User: The target is baculoviral IAP repeat-containing protein 5 isoform X1 from Orussus abietinus.

Target sequence: MSDSEINAILNVFCSQIENTFWKGGRLETYDHWPFKSSTNGCNPELMASAGFVAIGGEEEPDLVECFICLKQLDGWEANDNPWFEHHKHMPTCPFIALNKQNELTWTIEDFLHLLRDYYANRLARDMNQMLQKVKEKTCSLSKEIPKLYKNLPVET

Starting nanobody: QVQLQESGGGLVQAGGSLRLSCAASGNTSGINWMGWYRQAPGKERELVASITSDGTALYADSVKGRFTISRDNAKNTVYLQMNSLKPEDTAVYYCAANVPYDDTEITRPSSGLDYWGQGTQVTVSS

The predicted pose of the binder on its target:
Amino acid sequence: MSDSEINAILNVFCSQIENTFWKGGRLETYDHWPFKSSTNGCNPELMASAGFVAIGGEEEPDLVECFICLKQLDGWEANDNPWFEHHKHMPTCPFIALNKQNELTWTIEDFLHLLRDYYANRLARDMNQMLQKVKEKTCSLSKEIPKLYKNLPVET
Amino acid sequence: QVQLQESGGGLVQAGGSLRLSCAASGNTSGINWMGWYRQAPGKERELVASITSDGTALYADSVKGRFTISRDNAKNTVYLQMNSLKPEDTAVYYCAANVPYDDTEITRPSSGLDYWGQGTQVTVSS
């Protein structure tokens, strides 16, 4: 595969990345976050640096999700350390395994490994949600089968 | 179903070293995270160091450069090598382990860990 072909593939995948792939984009999601003091252990800068996106809005202001592993956490306290909590609660996360919170230090190999897992995990989540909706529709159809039996002629 | 047994605590002079061990027994499959906590008198329990099954280690700032966590997966044992000990390191040290549940579950940072040891005392005299 030529360098030109590699760059074309990267352009396609990079154009589809959400802003929350980057720390700066994740930081923008913390408008409703309850612990905004710079002395809080879980302040927005440290939360974003740990890979977390605030996803709960006003209704669930401390609900977060990792941009790679999609692990969700809530119930934060002011002195929690978000990197330690990420490591503890999702130790298999590729972002944890990379252990480079400063994205300016990433190599191209580091970026490609994370990008692979970013897409793989989102695809898996989307496919599981689609499968669940198919199961719900199949269940609804199975409730119609007894009605068909009621309409069939009964042999004596 | 998992039991954690700490050993290696004791009394040591400031500047000295100790090595703590935590052996896991029972149904240890699925344990992907192990860590050491400590609790000094009158203080809250704090995480000291933790390690994943693939060997990624994290340390509290207060122990970086002095403590090293390691893991022997064949023995289901984690070790905490504590060098350049200070009187401030005096505490009961607890081993802990976690088994992650379904990744669709929302988890609280304050959630209890799945398994805890009974603790081992470390005392550093000046």
């Amino acid at each position: 595969m030529s360098d030109s072909e590699i760059n074309a593939i990267l352009n396609v995948f990079c154009s589809q990345i959400e802003n929350t792939f980057w720390k700066g984009g994740r930081l923008e999601t913390y408008d409703h976050w309850p612990f905004k003091s710079s002395t809080n252990g879980c302040n927005p800068e440290l939360m974003a640096s740990a890979g977390f996106v605030a996803i709960g809005g006003e209704e669930e202001p401390d609900l977060v999700e990792c941009f790679i592993c999609l692990k969700q956490l809530d119930g934060w306290e002011a002195n929690d350390n978000p990197w330690f909590e990420h490591h503890k609660h999702m130790p298999t996360c590729p972002f944890i395994a990379l252990n480079k919170q400063n994205e300016l230090t990433w190599t191209i190999e580091d970026f490609l490994h994370l990008l692979r897992d970013y897409y793989a995990n989102r695809l898996a989540r989307d496919m599981n949600q689609m499968l669940q909706k198919v199961k719900e529709k199949t269940c609804s159809l199975s409730k119609e089968i007894p009605k068909l039996y009621k309409n069939l002629p009964v042999e004596t | 179903q998992v039991q954690l047994q700490e050993s290696g605590g004791g009394l040591v002079q400031a500047g000295g070293s100790l090595r703590l061990s935590c052996a896991a027994s029972g149904n240890t499959s699925g344990i992907n995270w192990m860590g050491w906590y400590r609790q000094a008198p009158g203080k809250e329990r704090e995480l000291v160091a933790s390690i994943t099954s693939d060997g990624t280690a994290l340390y509290a700032d207060s122990v970086k450069g002095r403590f090293t966590i390691s893991r022997d997966n064949a023995k289901n044992t984690v070790y905490l090598q504590m060098n350049s000990l200070k009187p401030e390191d005096t505490a009961v040290y607890y081993c802990a382990a976690n088994v992650p549940y379904d990744d669709t579950e929302i988890t609280r940072p304050s959630s209890g860990l799945d398994y805890w040891g009974q603790g081992t005392q470390v005392t550093v005299s000046s």

Advisor: Every structure and binding effect discussed here is computed, not measured.

User: Numbering each chain sequentially, what does P100R do in the nanobody's CDR3?

Advisor: Pro100 rests against target Pro91. The candidate scores about level with the starting design, which remains the running best. Arg100 finds no lasting partner, so the proline's contact seems dispensable.

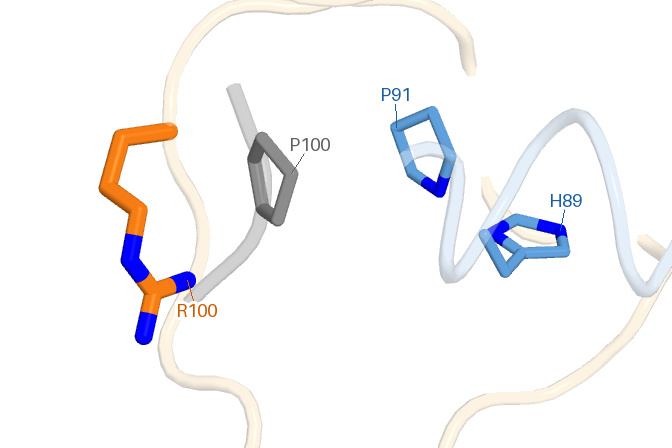
P100R beside target His89 and Pro91, with the old side chain gray, the new one orange and target residues blue. The close-ups each come from a single predicted structure, whose polar contacts are dashed; only those that persist from model to model count as bonds in the text.

User: What about D103P in the same loop?

Advisor: Asp103 only grazes target Lys71. This is a predicted gain, and D103P is carried forward. Pro103 lies against target Met90, while binder Thr107 gains packing with target Lys71 and a hydrogen bond to His89. A nonpolar side chain probably suits the methionine better than a carboxylate does.

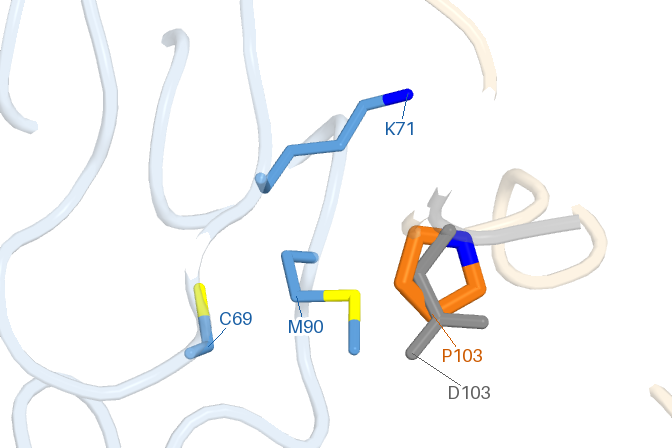
D103P with target Cys69, Lys71 and Met90.

User: How does M34N+T107D+P109L fare?

Advisor: Met34 in CDR1 has no stable contact. In CDR3, Thr107 hydrogen-bonds to target Lys71 and His89 and pairs with the backbone of Gln72 and Asp74. Binder Pro109 sits against target Leu73, Trp76, Asp80 and Glu85, its backbone bonding to Lys88.

The candidate scores below the running best. Asp107 forms a salt bridge with target Lys71, and Leu109 keeps the packing but bonds to target Asp74 instead of Lys88. Losing the usually buried Met34 may disturb the nanobody's core, though no mutation is isolated.

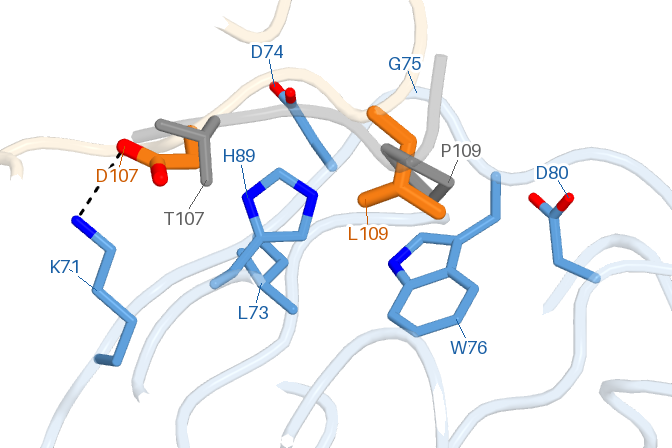
P109L and T107D among target Lys71, Leu73, Asp74, Trp76, Asp80 and His89.

User: And S50L+T56G+Y101L?

Advisor: In CDR2, Ser50 and the backbone of Thr56 hydrogen-bond to target His87, and the threonine also touches target Ile96 and Asn99. Tyr101 in CDR3 leans on target His89. The predicted loss is large, with no reliable binding pose. Leucine may crowd target His87, but the other two mutations also remove contacting side chains.

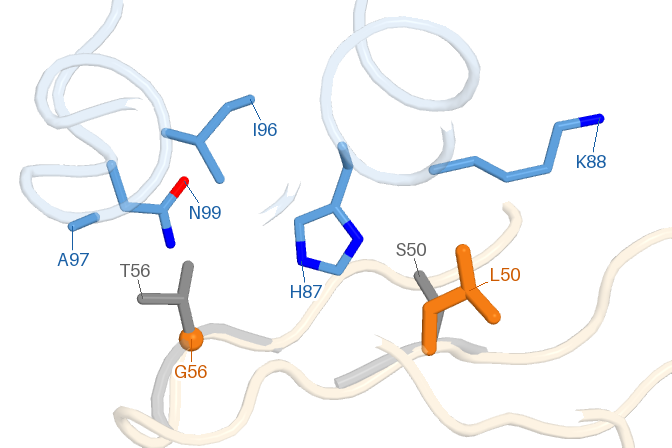
T56G and S50L laid onto the running best's pose, near target His87, Ile96 and Asn99.

User: What happens with T56L+Y101A+T107D?

Advisor: Thr56 meets target His87, Ile96 and Asn99, Tyr101 meets target His89, and Thr107 bonds to target Lys71 and His89. This scores below the running best. Leu56 keeps the backbone bond but leaves target Asn99, and Ala101 no longer reaches target His89. Asp107 gains the salt bridge to target Lys71 but lacks the His89 hydrogen bond. A looser hold on that histidine is one possible cause.

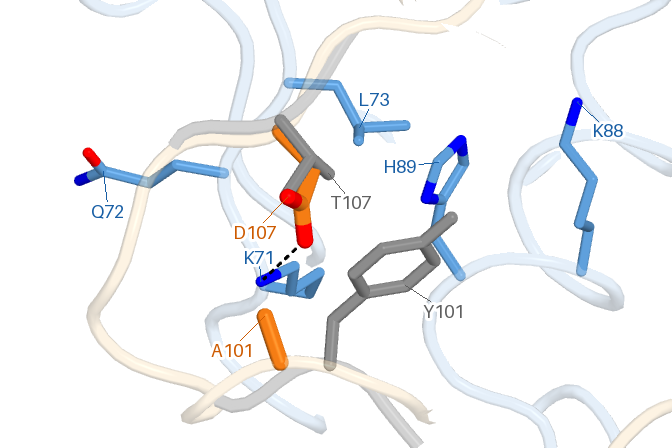
T107D and Y101A with target Lys71, Gln72 and His89.

User: What does S50Q do alone?

Advisor: Ser50 hydrogen-bonds to target His87. Glutamine brings a large predicted loss, and the nanobody cannot be placed with confidence. Since glutamine can also form hydrogen bonds, size is the likelier problem, which fits the candidate containing Leu50 too.

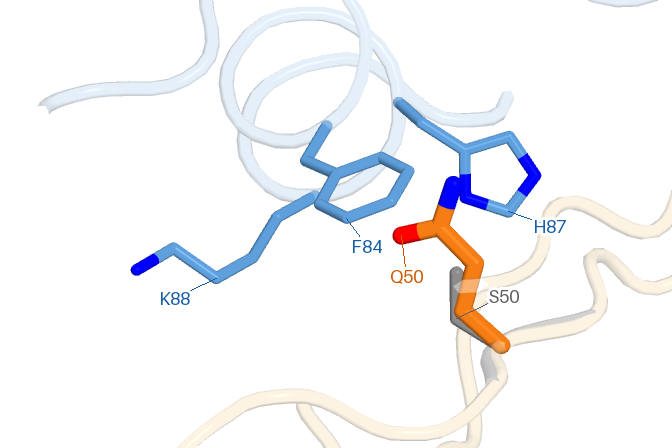
S50Q laid onto the running best's pose, beside target Phe84, His87 and Lys88.

User: And T104Y?

Advisor: Thr104 in CDR3 has no regular partner on the target. The candidate scores about the same as the running best and is not kept. Tyr104 hydrogen-bonds to target Asn128, but a peripheral bond competing with water may add little.

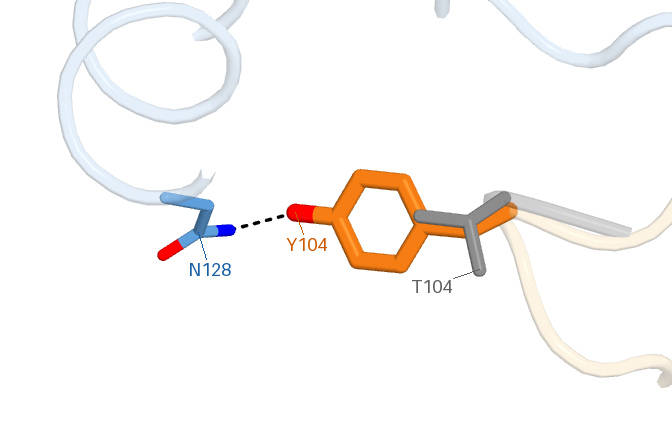
T104Y with target Asn128.

User: How about T107L?

Advisor: Thr107 bonds to target Lys71 and His89, alongside its backbone pairing with Gln72 and Asp74. The result is a predicted loss. Leu107 preserves the pairing and touches both target Lys71 and His89, but hydrogen-bonds to neither, suggesting that the threonine hydroxyl matters.

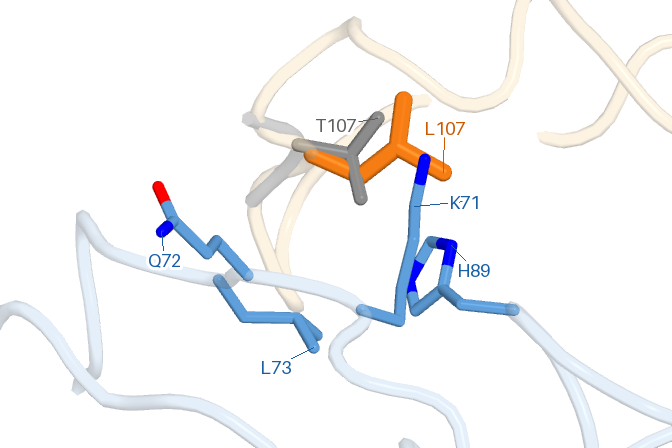
T107L with target Lys71, Gln72, Leu73 and His89.

User: What comes of N32D+L58G+P109Y?

Advisor: Asn32 in CDR1 touches target Pro91 and Thr92. Leu58 in CDR2 covers target Trp83, Phe84 and His87, and Pro109 nestles by target Trp76. The candidate scores far below the running best and has no dependable pose. Glycine removes a hydrophobic contact, and tyrosine may be too bulky for the proline's place, so either could be responsible.

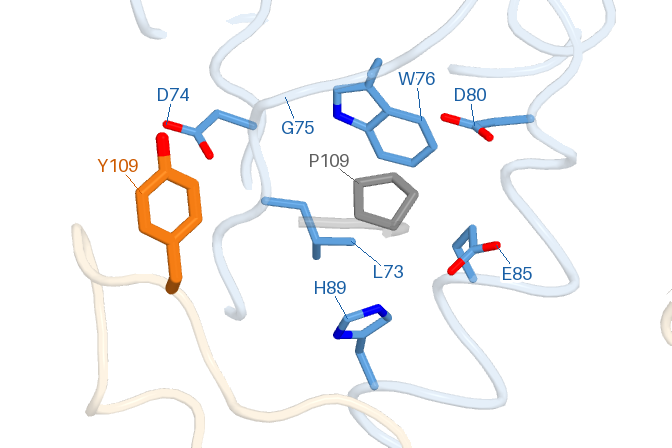
P109Y laid onto the running best's pose, among target Leu73, Trp76, Asp80 and Glu85.

User: What about L113A?

Advisor: Leu113, late in CDR3, lies against target Lys88. There is no clear predicted change, so the running best stands. Ala113 loses the contact, while binder framework residue Tyr37 picks up a hydrogen bond to that lysine, perhaps compensating.

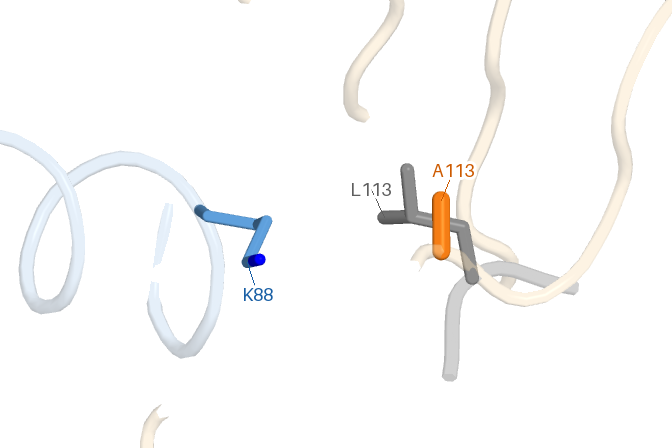
L113A beside target Lys88.

User: And T52N?

Advisor: Thr52 in CDR2 fits against target His87 and Pro91. This scores far below the running best. Asn52 keeps both contacts and adds a bond to the backbone of target Pro91, while binder Asn32 loses target Thr92 and binder Thr56 loses target Ile96. CDR2 may shift, but these contacts do not explain so large a loss.

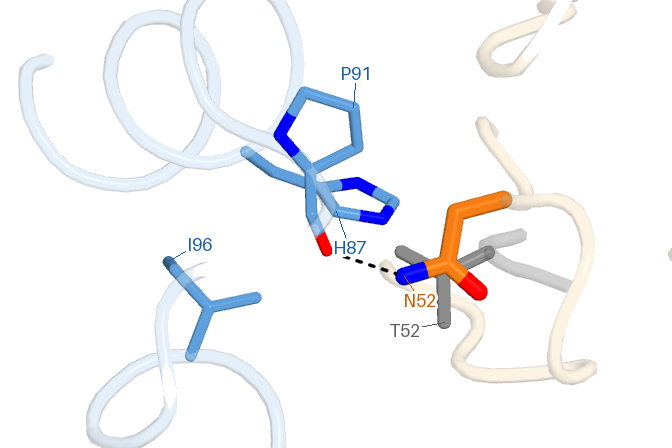
T52N with target His87, Pro91 and Ile96.

User: How does N32T+P103K+P109T compare?

Advisor: Asn32 touches target Pro91 and Thr92, Pro103 touches target Met90, and Pro109 meets the patch around target Leu73 and Trp76. A large predicted loss follows. Thr32 only brushes target Thr92, and Lys103 keeps target Met90 while bonding to Asn121. Thr109 leaves target Leu73 but adds hydrogen bonds to Asp74, Gly75, Asp80 and His89. These polar contacts may not repay the cost of shedding water, although the mutations' effects cannot be separated.

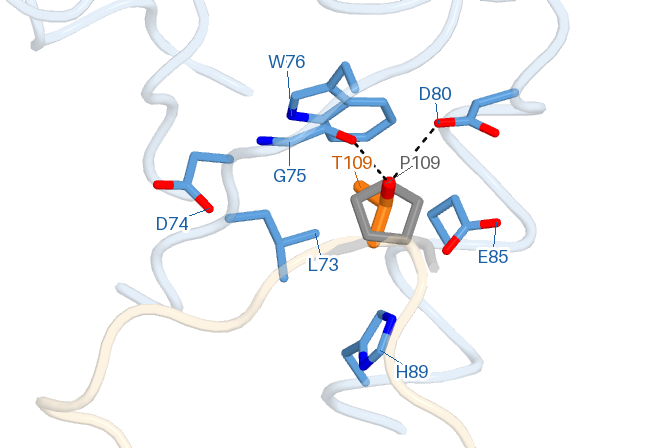
P109T among target Leu73, Asp74, Gly75, Trp76, Asp80 and His89.

User: What about N32V+W33F+Y59V?

Advisor: Asn32 rests on target Pro91 and Thr92. Its neighbor Trp33 hydrogen-bonds to target His87 and lies across His87, Lys88 and Pro91, while Tyr59 in CDR2 skims target Phe84. The candidate scores below the running best. Val32 retains only target Pro91, and Val59 stays marginal. Phe33 keeps the packing but lacks the indole NH, so the lost hydrogen bond is a plausible contributor.

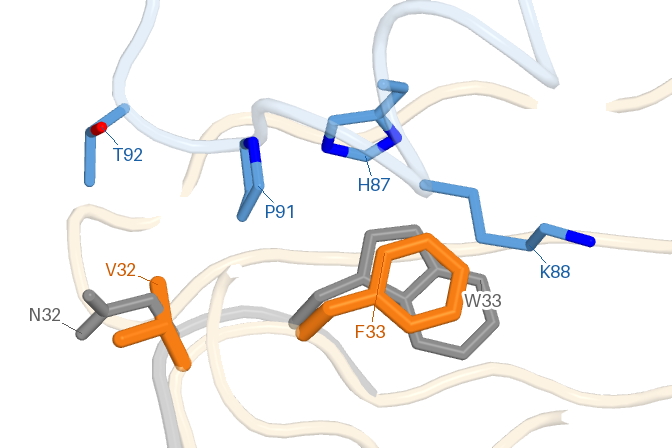
W33F and N32V with target His87, Lys88, Pro91 and Thr92.

User: And S111L?

Advisor: Ser111 in CDR3 makes only glancing contact with target Lys88 and His89. The mutation gives a predicted loss. Leu111 scarcely reaches target His89, and the contacts offer no clear explanation.

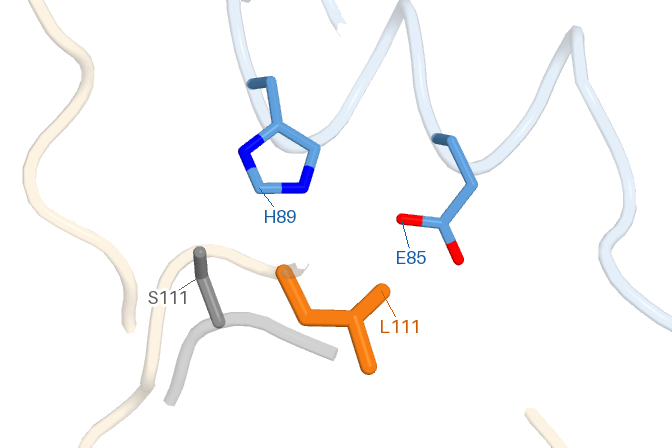
S111L near target Glu85 and His89.

User: What does L58N+I106F+R108S do?

Advisor: Leu58 covers target Trp83, Phe84 and His87. In CDR3, Ile106 lies along target Leu63, Gln72, Leu73 and Asp74, and the backbone of Arg108 bonds to target His89. The candidate scores far below the running best, and no trustworthy pose emerges. Asparagine probably suits the aromatic patch poorly, and phenylalanine may not fit the isoleucine's space, but neither is tested alone.

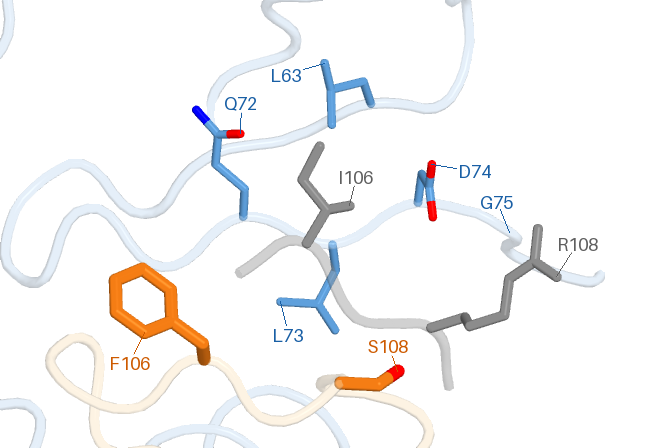
I106F and R108S laid onto the running best's pose, near target Leu63, Gln72, Leu73 and Asp74.

User: How about W33G+T52I+I106P?

Advisor: Trp33 and Thr52 both meet target His87 and Pro91, and Ile106 meets target Leu63 and Gln72 through Asp74. The predicted loss is large, leaving the binding pose uncertain. Glycine removes a broad aromatic surface, and proline could distort the backbone pairing at neighboring binder Thr107. Any of the three mutations may contribute.

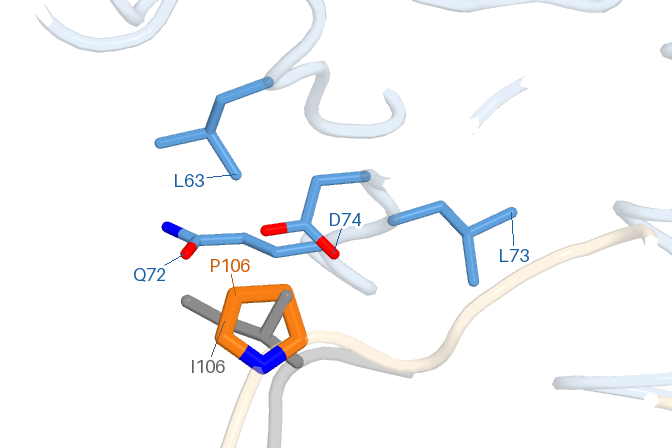
I106P laid onto the running best's pose, beside target Leu63, Gln72, Leu73 and Asp74.

User: And N32D+T56I+P103V?

Advisor: Asn32 touches target Pro91 and Thr92, Thr56 meets target His87, Ile96 and Asn99, and Pro103 rests on target Met90. This candidate scores above the running best and replaces it. Asp32 keeps only target Pro91. Ile56 retains the backbone bond to target His87 and now lies against Ala97 and Asn99. Val103 reaches target Lys71 as well as Met90. Better nonpolar packing may explain the gain, but the credit belongs to the combination.

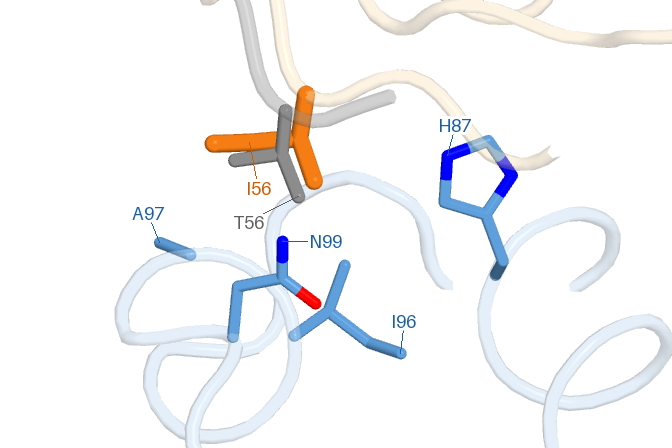
T56I with target His87, Ile96, Ala97 and Asn99.

User: Which design is best overall?

Advisor: The one carrying N32D+T56I+D103V relative to the start. It scores far above the starting nanobody, and its interface is predicted with confidence.

Final sequence: QVQLQESGGGLVQAGGSLRLSCAASGNTSGIDWMGWYRQAPGKERELVASITSDGIALYADSVKGRFTISRDNAKNTVYLQMNSLKPEDTAVYYCAANVPYDVTEITRPSSGLDYWGQGTQVTVSS

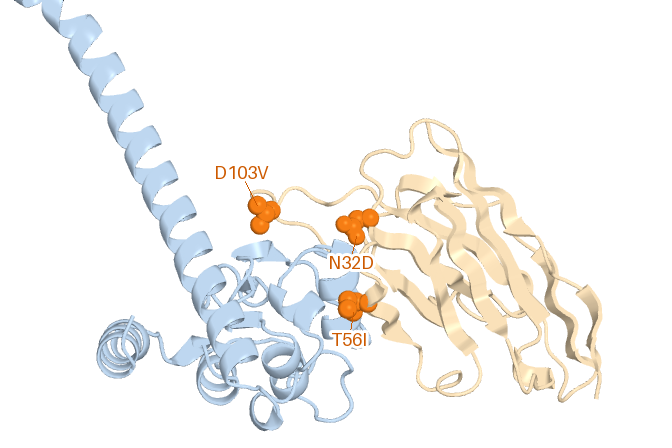
The final complex, with the target pale blue, the binder pale orange and side chains that differ from the start as orange spheres.

User: What does this target want from a binder?

Advisor: The predictions favor two contact regions. Around target His87 and Pro91, they favor a small, polar Ser50 and a compact Thr52 on the binder, each supported by a single mutation. Combined mutations suggest keeping binder Trp33 for its ring and hydrogen bond, and hydrophobic Leu58 against target Trp83 and Phe84.

Along the target stretch from Lys71 to Trp76, they favor a CDR3 with Thr107, which supplies backbone pairing and a hydroxyl. Nonpolar Ile106 and Pro109 appear to suit the flanking binder positions, though they are changed only in combinations. At the edges, nonpolar side chains accompany the predicted gains: proline or valine at binder position 103, and isoleucine at 56.

The predictions argue against enlarging binder Ser50, putting asparagine at 52 or leucine at 107 or 111, and stripping away the hydrophobic contacts. Binder positions 100, 104 and 113 tolerate the substitutions tried, without benefit. Extra hydrogen bonds or salt bridges do not reliably improve predicted binding, and preserving the close fit in both regions seems to matter more.